The starting design is a nanobody modelled against the ferredoxin subunit of a bacterial biphenyl dioxygenase.

Target sequence: MALLTVAHVSELSPGEARAVEVGGRAIALFRREEGWYAIDNTCPHRGCPLAEGEVEKFLVTCPCHGSQFDIRTGAVVMPPALAPVRPYRVVVQGEDVQIEVP

Starting nanobody: QVQLQESGGGLVQPGGSLRLSCAASGFTSPPVAMYWVRQAPEKGLEWVSTITLSGGRTYYKDSVKGRFTVSRDNAKNTLYLQMNSLKPEDAAQYYCAAIVIEGDDYINYRGQGTQVTVSS

The predicted pose of the binder on its target:
């Protein structure tokens, strides 16, 4: 497991999300008032980008068919997706936002 | 206590139409989304359509897009599924479902279902 810097804290405001490429993985990075969260960016239903989805509390809605996922755990909350997405640990070190990848 | 009660199922010929209703009651917070799933005999649950409360966005399974319309009447707290051009593969028990956020958690509610039968 390695911590890789993917952003600086000033690059996203609370409520914003961004797709990042880290360790060969497409990852959706979310900034919330409560903290930072990261999950796979690829919706398991049809591959749509979760970073472009709307977020309410901790639920992201996939923009294509409306699957919902908990951004804290990657758990699928609402179909059509039937499988979870992988969550990643986010660490803020000073002004660096880091994601832990295998 | 939350209740979802589906109605409007029945027997219809191929090419026919049905309108399903789902009466919702007992929510202390509005659902963030409501959706329809269906189950044919010896098959798993299959997602059909979703409507979100925020933004009023609708989503459809590809095979029903253009034939089915999901809608909601906020005054009656009722979800609808208008099903046109019905095919034998649409025959199933149809369930209404809702996602509610409570605190930091979410709860998925589902009704008992209503049967749609398509036969010539």
């Amino acid at each position: 497991m390695a911590l890789l810097t993917v952003a600086h804290v000033s690059e996203l405001s609370p409520g914003e999300a961004r797709a990042v490429e880290v360790g060969g993985r497409a990852i959706a990075l979310f900034r919330r008032e409560e903290g930072w969260y990261a999950i796979d960016n690829t919706c398991p239903h049809r591959g749509c980008p979760l970073a472009e989805g709307e977020v309410e509390k901790f639920l992201v809605t996939c923009p294509c068919h409306g699957s919902q996922f908990d951004i804290r755990t990657g758990a699928v909350v609402m179909p059509p997706a039937l499988a979870p997405v992988r969550p990643y640990r986010v660490v803020v070190q000073g002004e660096d936002v880091q994601i832990e990848v295998p | 206590q939350v209740q979802l009660q589906e109605s409007g199922g029945g027997l219809v010929q191929p090419g026919g139409s049905l309108r399903l209703s789902c009466a919702a009651s007992g929510f202390t917070s509005p659902p963030v989304a409501m959706y329809w799933v269906r189950q044919a005999p010896e098959k798993g649950l299959e997602w059909v359509s979703t409507i979100t409360l925020s933004g009023g966005r609708t989503y459809y399974k590809d095979s029903v897009k253009g034939r089915f319309t999901v809608s909601r009447d906020n005054a009656k707290n009722t979800l609808y599924l208008q099903m046109n051009s019905l095919k034998p593969e649409d025959a199933a028990q149809y369930y209404c479902a809702a996602i509610v956020i409570e605190g930091d958690d979410y709860i998925n509610y589902r009704g008992q279902g209503t049967q749609v039968t398509v036969s010539s």

All structures and outcomes here are computed predictions, and real binding may differ. Residues are numbered sequentially along each chain, not by an antibody scheme.

The nanobody gathers A33, Y35, T50 and I99 around target M78, while its W47 lies against target H65, P79 and P80. Its Y59 covers target C64 to G66, its D62 pairs with target R46, and its V32 meets target E56. From CDR3, I101 and Y106 share target L59, and D104 forms a salt bridge with target K57. Each round mutates the template, meaning the best design so far.

What does Y35->N/I101->V do?

The pair is predicted to be very harmful. Binder Y35 originally rests on target M78 and P79, and I101 on target E56, K57 and L59. The mutant cannot be placed reliably, so its contacts are unknown. Both mutations remove nonpolar surface, but neither can be blamed alone.

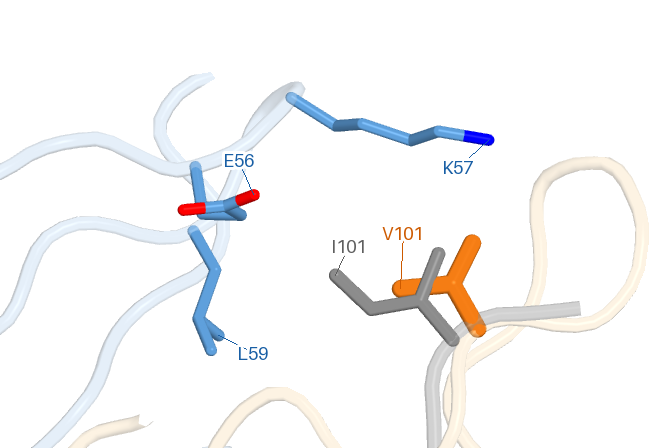
I101->V beside target E56, K57 and L59, with the old side chain gray, the new one orange and target residues blue. Throughout, dashed lines are the polar contacts of just the one model drawn; only those that persist from model to model count as bonds in the text.

How does T52->L fare?

It is predicted to be helpful and enters the template. Threonine at this CDR2 position has no steady partner, whereas leucine reaches target T61. The added nonpolar contact probably outweighs the loss of binder I101's contact with target E56.

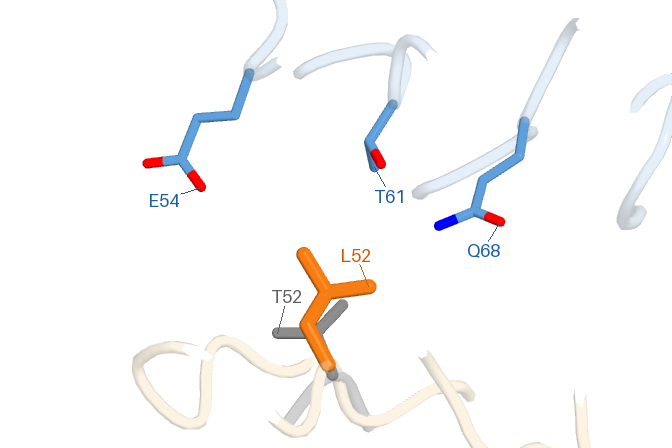
T52->L with target E54, T61 and Q68.

What comes of Y35->V?

This CDR1 mutation is predicted to be very harmful. Valine keeps target M78 but gives up P79. Binder A33 and T50 also lose M78, and binder N108 loses a hydrogen bond to the backbone of target V77. The tyrosine ring seems to seat the whole neighbourhood.

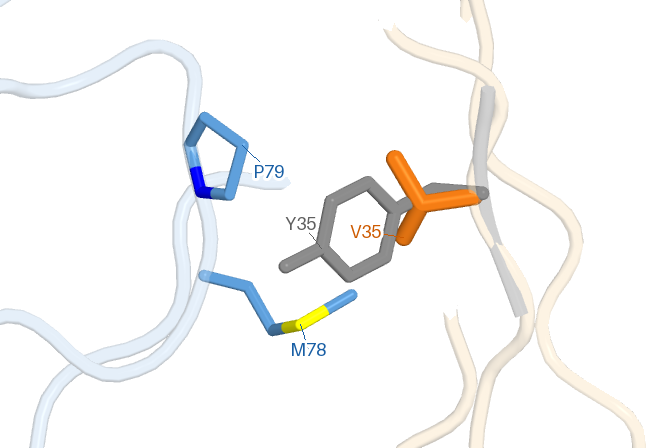
Y35->V beside target M78 and P79.

What happens with G55->S?

The prediction is a helpful change, and the template now carries L52 and S55. Glycine makes no lasting contact from CDR2, while serine hydrogen-bonds to target E54, a likely source of the gain. Binder I101 also regains target E56, although binder D104 now sits near the like charge of target E34.

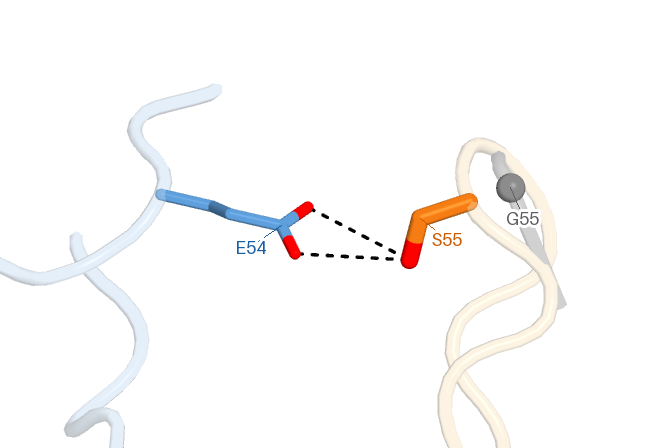
G55->S next to target E54.

How does the template take Y35->D/Y59->D?

Together these are predicted to be very harmful. Binder Y35 covers target M78 and P79, and Y59 spans target T61 and C64 to G66, but no dependable arrangement emerges with the aspartates. Short, charged side chains are presumably poor substitutes for broad rings, though their separate costs are unknown.

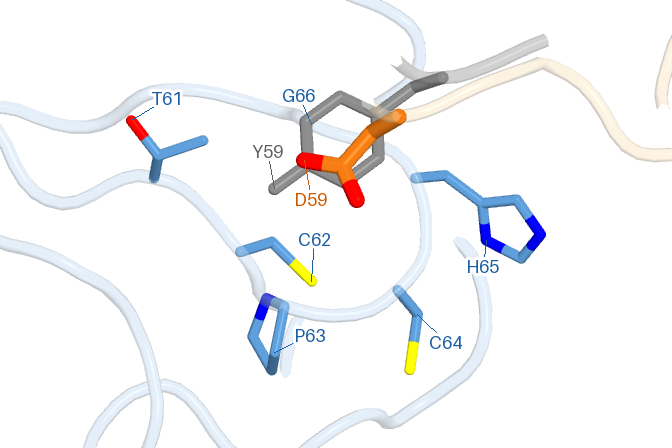
Y59->D with target T61, C62, P63, C64, H65 and G66.

What follows from V32->Y/Y106->F?

A very harmful effect is predicted. In CDR1, Y32 adds target L59 and Q68 to valine's contact with E56. In CDR3, F106 keeps target L59, D70 and V77 and adds F58. Yet binder A33, S55 and I99 lose target M78, E54 and V77 respectively, suggesting that the new contacts compromise the wider fit.

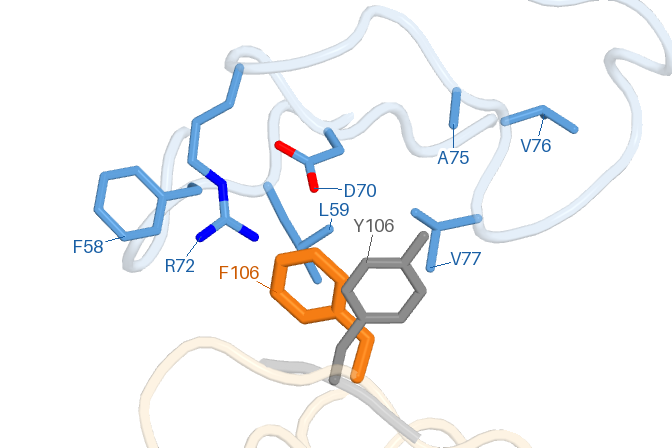
Y106->F among target F58, L59, D70, R72 and V77.

What is the effect of I101->F?

It is predicted to be harmful. The ring stays against target K57 and L59 and trades E56 for F58, while binder D104 loses its salt bridge to target K57. Isoleucine's shape may hold CDR3 in a better position for that pairing.

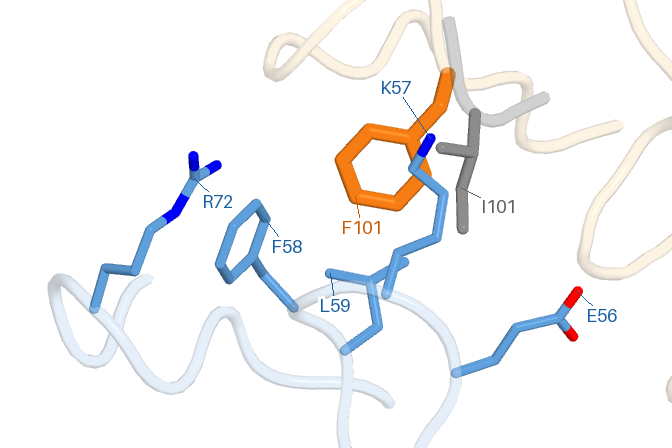
I101->F with target E56, K57, F58, L59 and R72.

Where does V32->L/S55->G lead?

This round is predicted to be very harmful. Glycine gives up the hydrogen bond to target E54, and leucine only grazes target E56 and L59, where valine sits against E56. Binder L52 also loses target T61, and I101 loses target E56 and L59. Either mutation could contribute to this loosening.

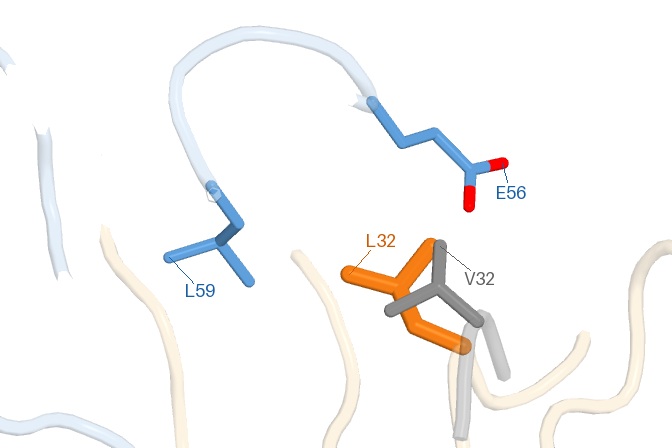
V32->L near target E56 and L59.

What does Y106->F do on its own?

Removing this hydroxyl is predicted to be harmful. The ring retains target L59, D70 and V77 and gains F58, so the contacts do not explain the result. The hydroxyl may suit the polar surroundings of target D70.

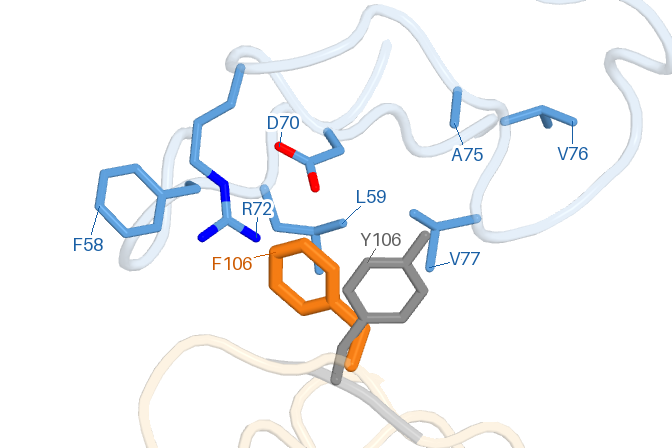
Y106->F beside target F58, L59, D70, R72 and V77.

How does L52->T/Y106->F turn out?

The combination is predicted to be harmful. Threonine merely brushes target T61 and Q68, giving up leucine's firmer contact with T61. Binder F106 again adds target F58, while I101 loses target L59. Since F106 is unfavourable alone, the reversal's share is uncertain.

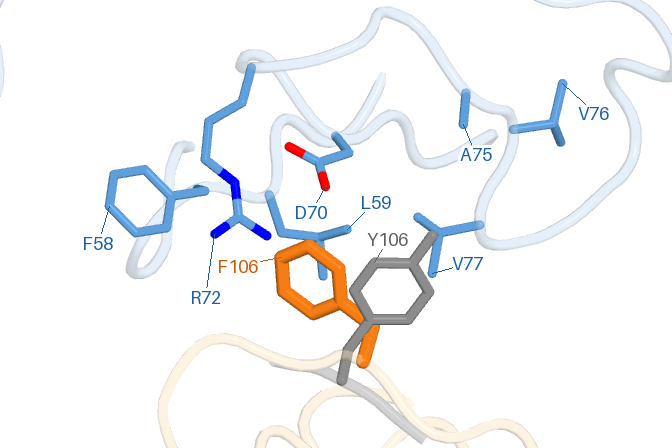
Y106->F with target F58, L59, D70, R72 and V77.

What about R57->L?

This CDR2 mutation is predicted to be harmful. Arginine forms a salt bridge with target E54, whereas leucine finds no stable partner, and binder S55 loses its hydrogen bond to the same glutamate. That acidic spot appears to favour polar company.

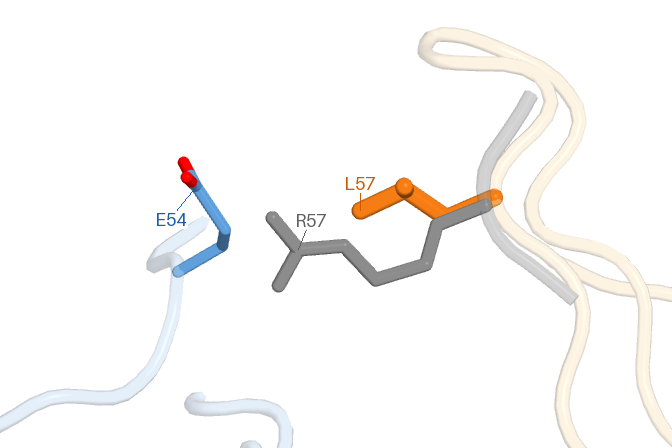
R57->L near target E54.

What results from R57->S/I101->L?

The predicted effect is harmful. Serine replaces the salt bridge to target E54 with a hydrogen bond, and leucine keeps only target K57 from isoleucine's partners. Binder V32 shifts from target E56 to L59, and binder Y59 loses target C64. A new hydrogen bond from binder Y106 to the backbone of target F58 apparently cannot compensate.

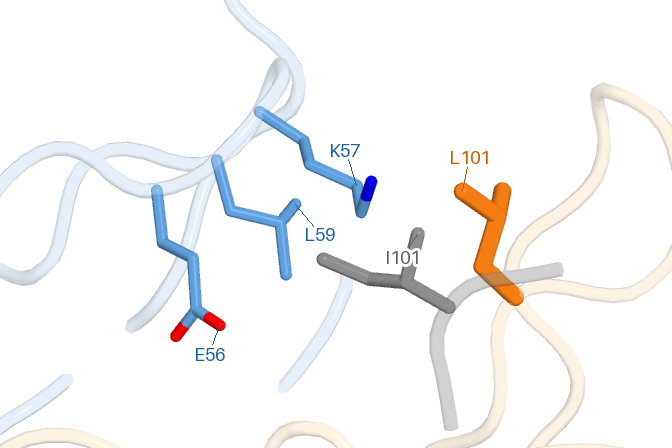
I101->L beside target E56, K57 and L59.

How does I101->F/Y106->F perform?

The two are predicted to be very harmful together, beyond either alone. Binder position 101 loses target L59, position 106 loses target D70, and neither reaches target F58 as it does singly. The rings may compete for room around target L59.

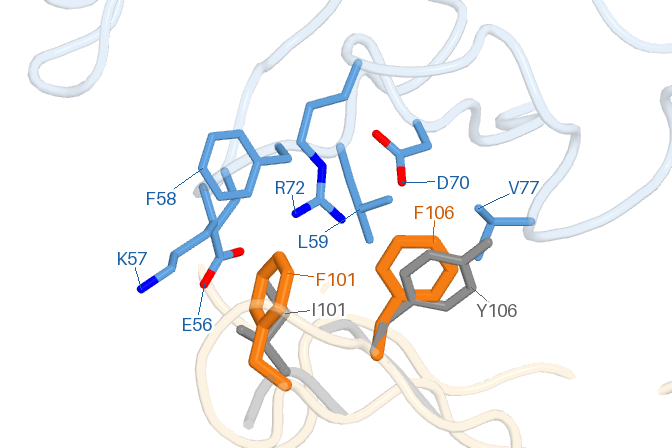
Y106->F and I101->F with target E56, K57, F58, L59, D70, R72 and V77.

What does T50->M bring?

It is predicted to be very harmful. This CDR2 methionine keeps target M78 and adds G66, but binder A33, Y35 and I99 lose target M78, P79 and V77 respectively. Replacing threonine seems to disturb how its neighbours settle on this loop.

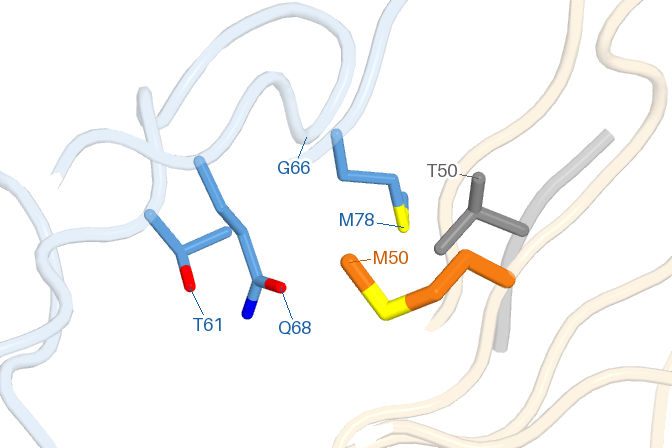
T50->M among target T61, G66, Q68 and M78.

What comes of V32->A/S54->K?

The pair is predicted to be helpful, and both join the template. Alanine reduces valine's contact with target E56 to a light touch. In CDR2, serine skims target E54 and E56, and lysine skims only E56. These contacts do not explain the gain. A positive charge near the glutamates might help, but neither mutation is tested alone.

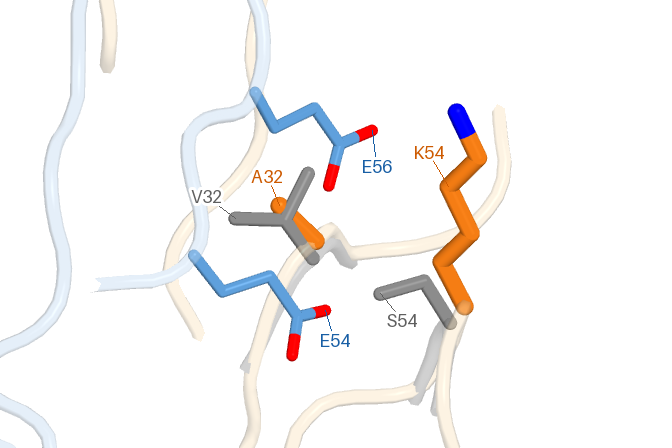
V32->A and S54->K near target E54 and E56.

How does A33->L fare?

This CDR1 mutation is predicted to be very harmful. Alanine sits against target M78, while leucine meets target Q68 instead. Binder Y35 and I99 lose target P79 and V77 respectively, suggesting too little room for a larger side chain.

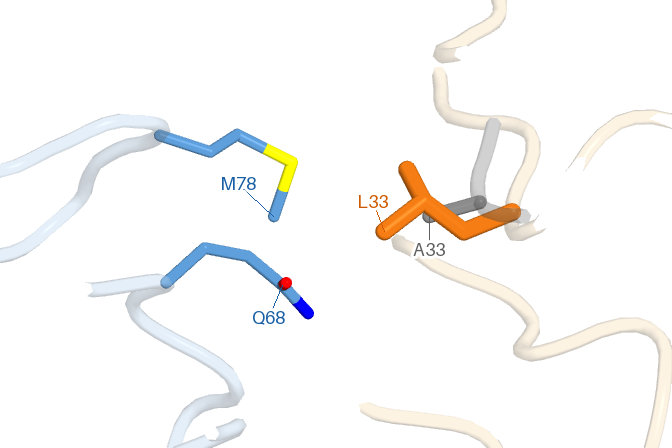
A33->L with target Q68 and M78.

What happens with T50->W/Y106->M?

A very harmful outcome is predicted. Tryptophan leaves target M78 for G66 and Q68, and methionine exchanges target D70 for F58. Binder A33, Y35 and W47 lose target M78, P79 and H65 respectively. The disruption resembles that of T50->M, although both mutations may contribute.

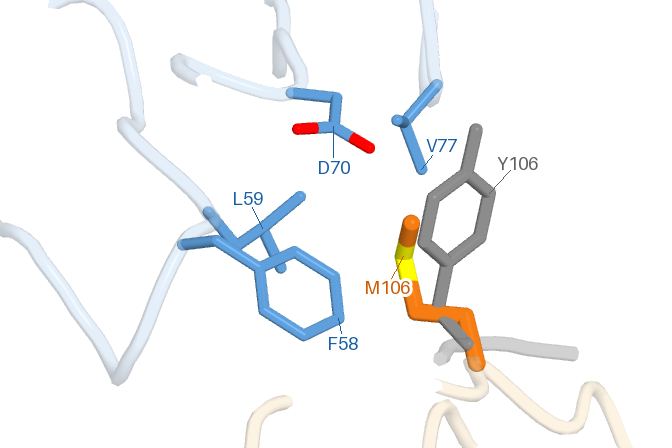
Y106->M beside target F58, L59, D70 and V77.

What is the effect of T50->V?

It is predicted to be very harmful. Valine still touches target M78, yet binder A33 loses that residue and Y35 loses target P79. Valine is about threonine's size, with a methyl replacing the hydroxyl, so the hydroxyl probably matters and bulk alone cannot explain this position's sensitivity.

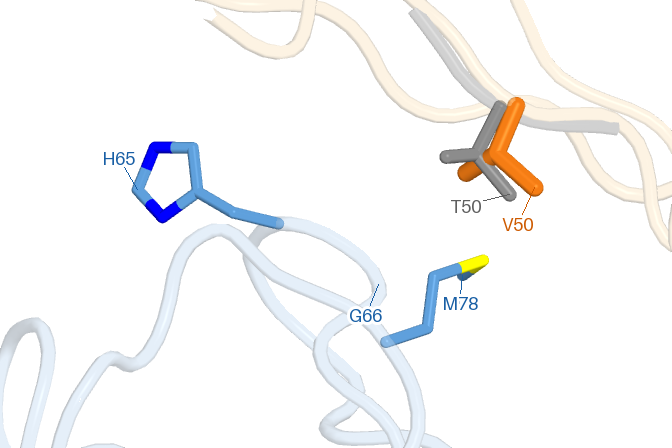
T50->V with target H65, G66 and M78.

The best design overall carries V32->A/T52->L/S54->K/G55->S. It is predicted to be far better than the start, with a confidently modelled interface.

Final nanobody: QVQLQESGGGLVQPGGSLRLSCAASGFTSPPAAMYWVRQAPEKGLEWVSTILLKSGRTYYKDSVKGRFTVSRDNAKNTLYLQMNSLKPEDAAQYYCAAIVIEGDDYINYRGQGTQVTVSS

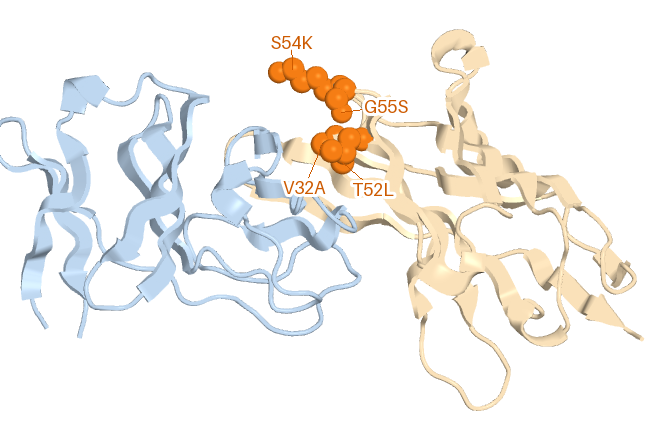
The final complex, with the target pale blue, the binder pale orange and side chains that differ from the start as orange spheres.

What does this target want from a binder?

The predictions favour a close fit around target V77 to P80, supplied by a small A33, aromatic Y35 and W47, threonine at 50 and nonpolar I99. Around target L59 they favour the binder's isoleucine at 101 and tyrosine at 106, while binder D104 and D62 form salt bridges with target K57 and R46.

In CDR2, they favour leucine at 52 against target T61, a serine at 55 to hydrogen-bond with target E54, and a broad Y59 across target P63 to G66. Arginine is preferred at binder position 57, where it pairs with target E54 in an earlier template and bonds to the backbone of target P63 in the final design. Binder A32 and K54 are supported only as a pair.

The predictions argue against shrinking binder Y35, enlarging A33, replacing T50, putting a ring at 101, making 57 nonpolar or removing the hydroxyl of Y106. Extra contacts tend not to pay when neighbouring residues lose their hold on the target's M78 loop.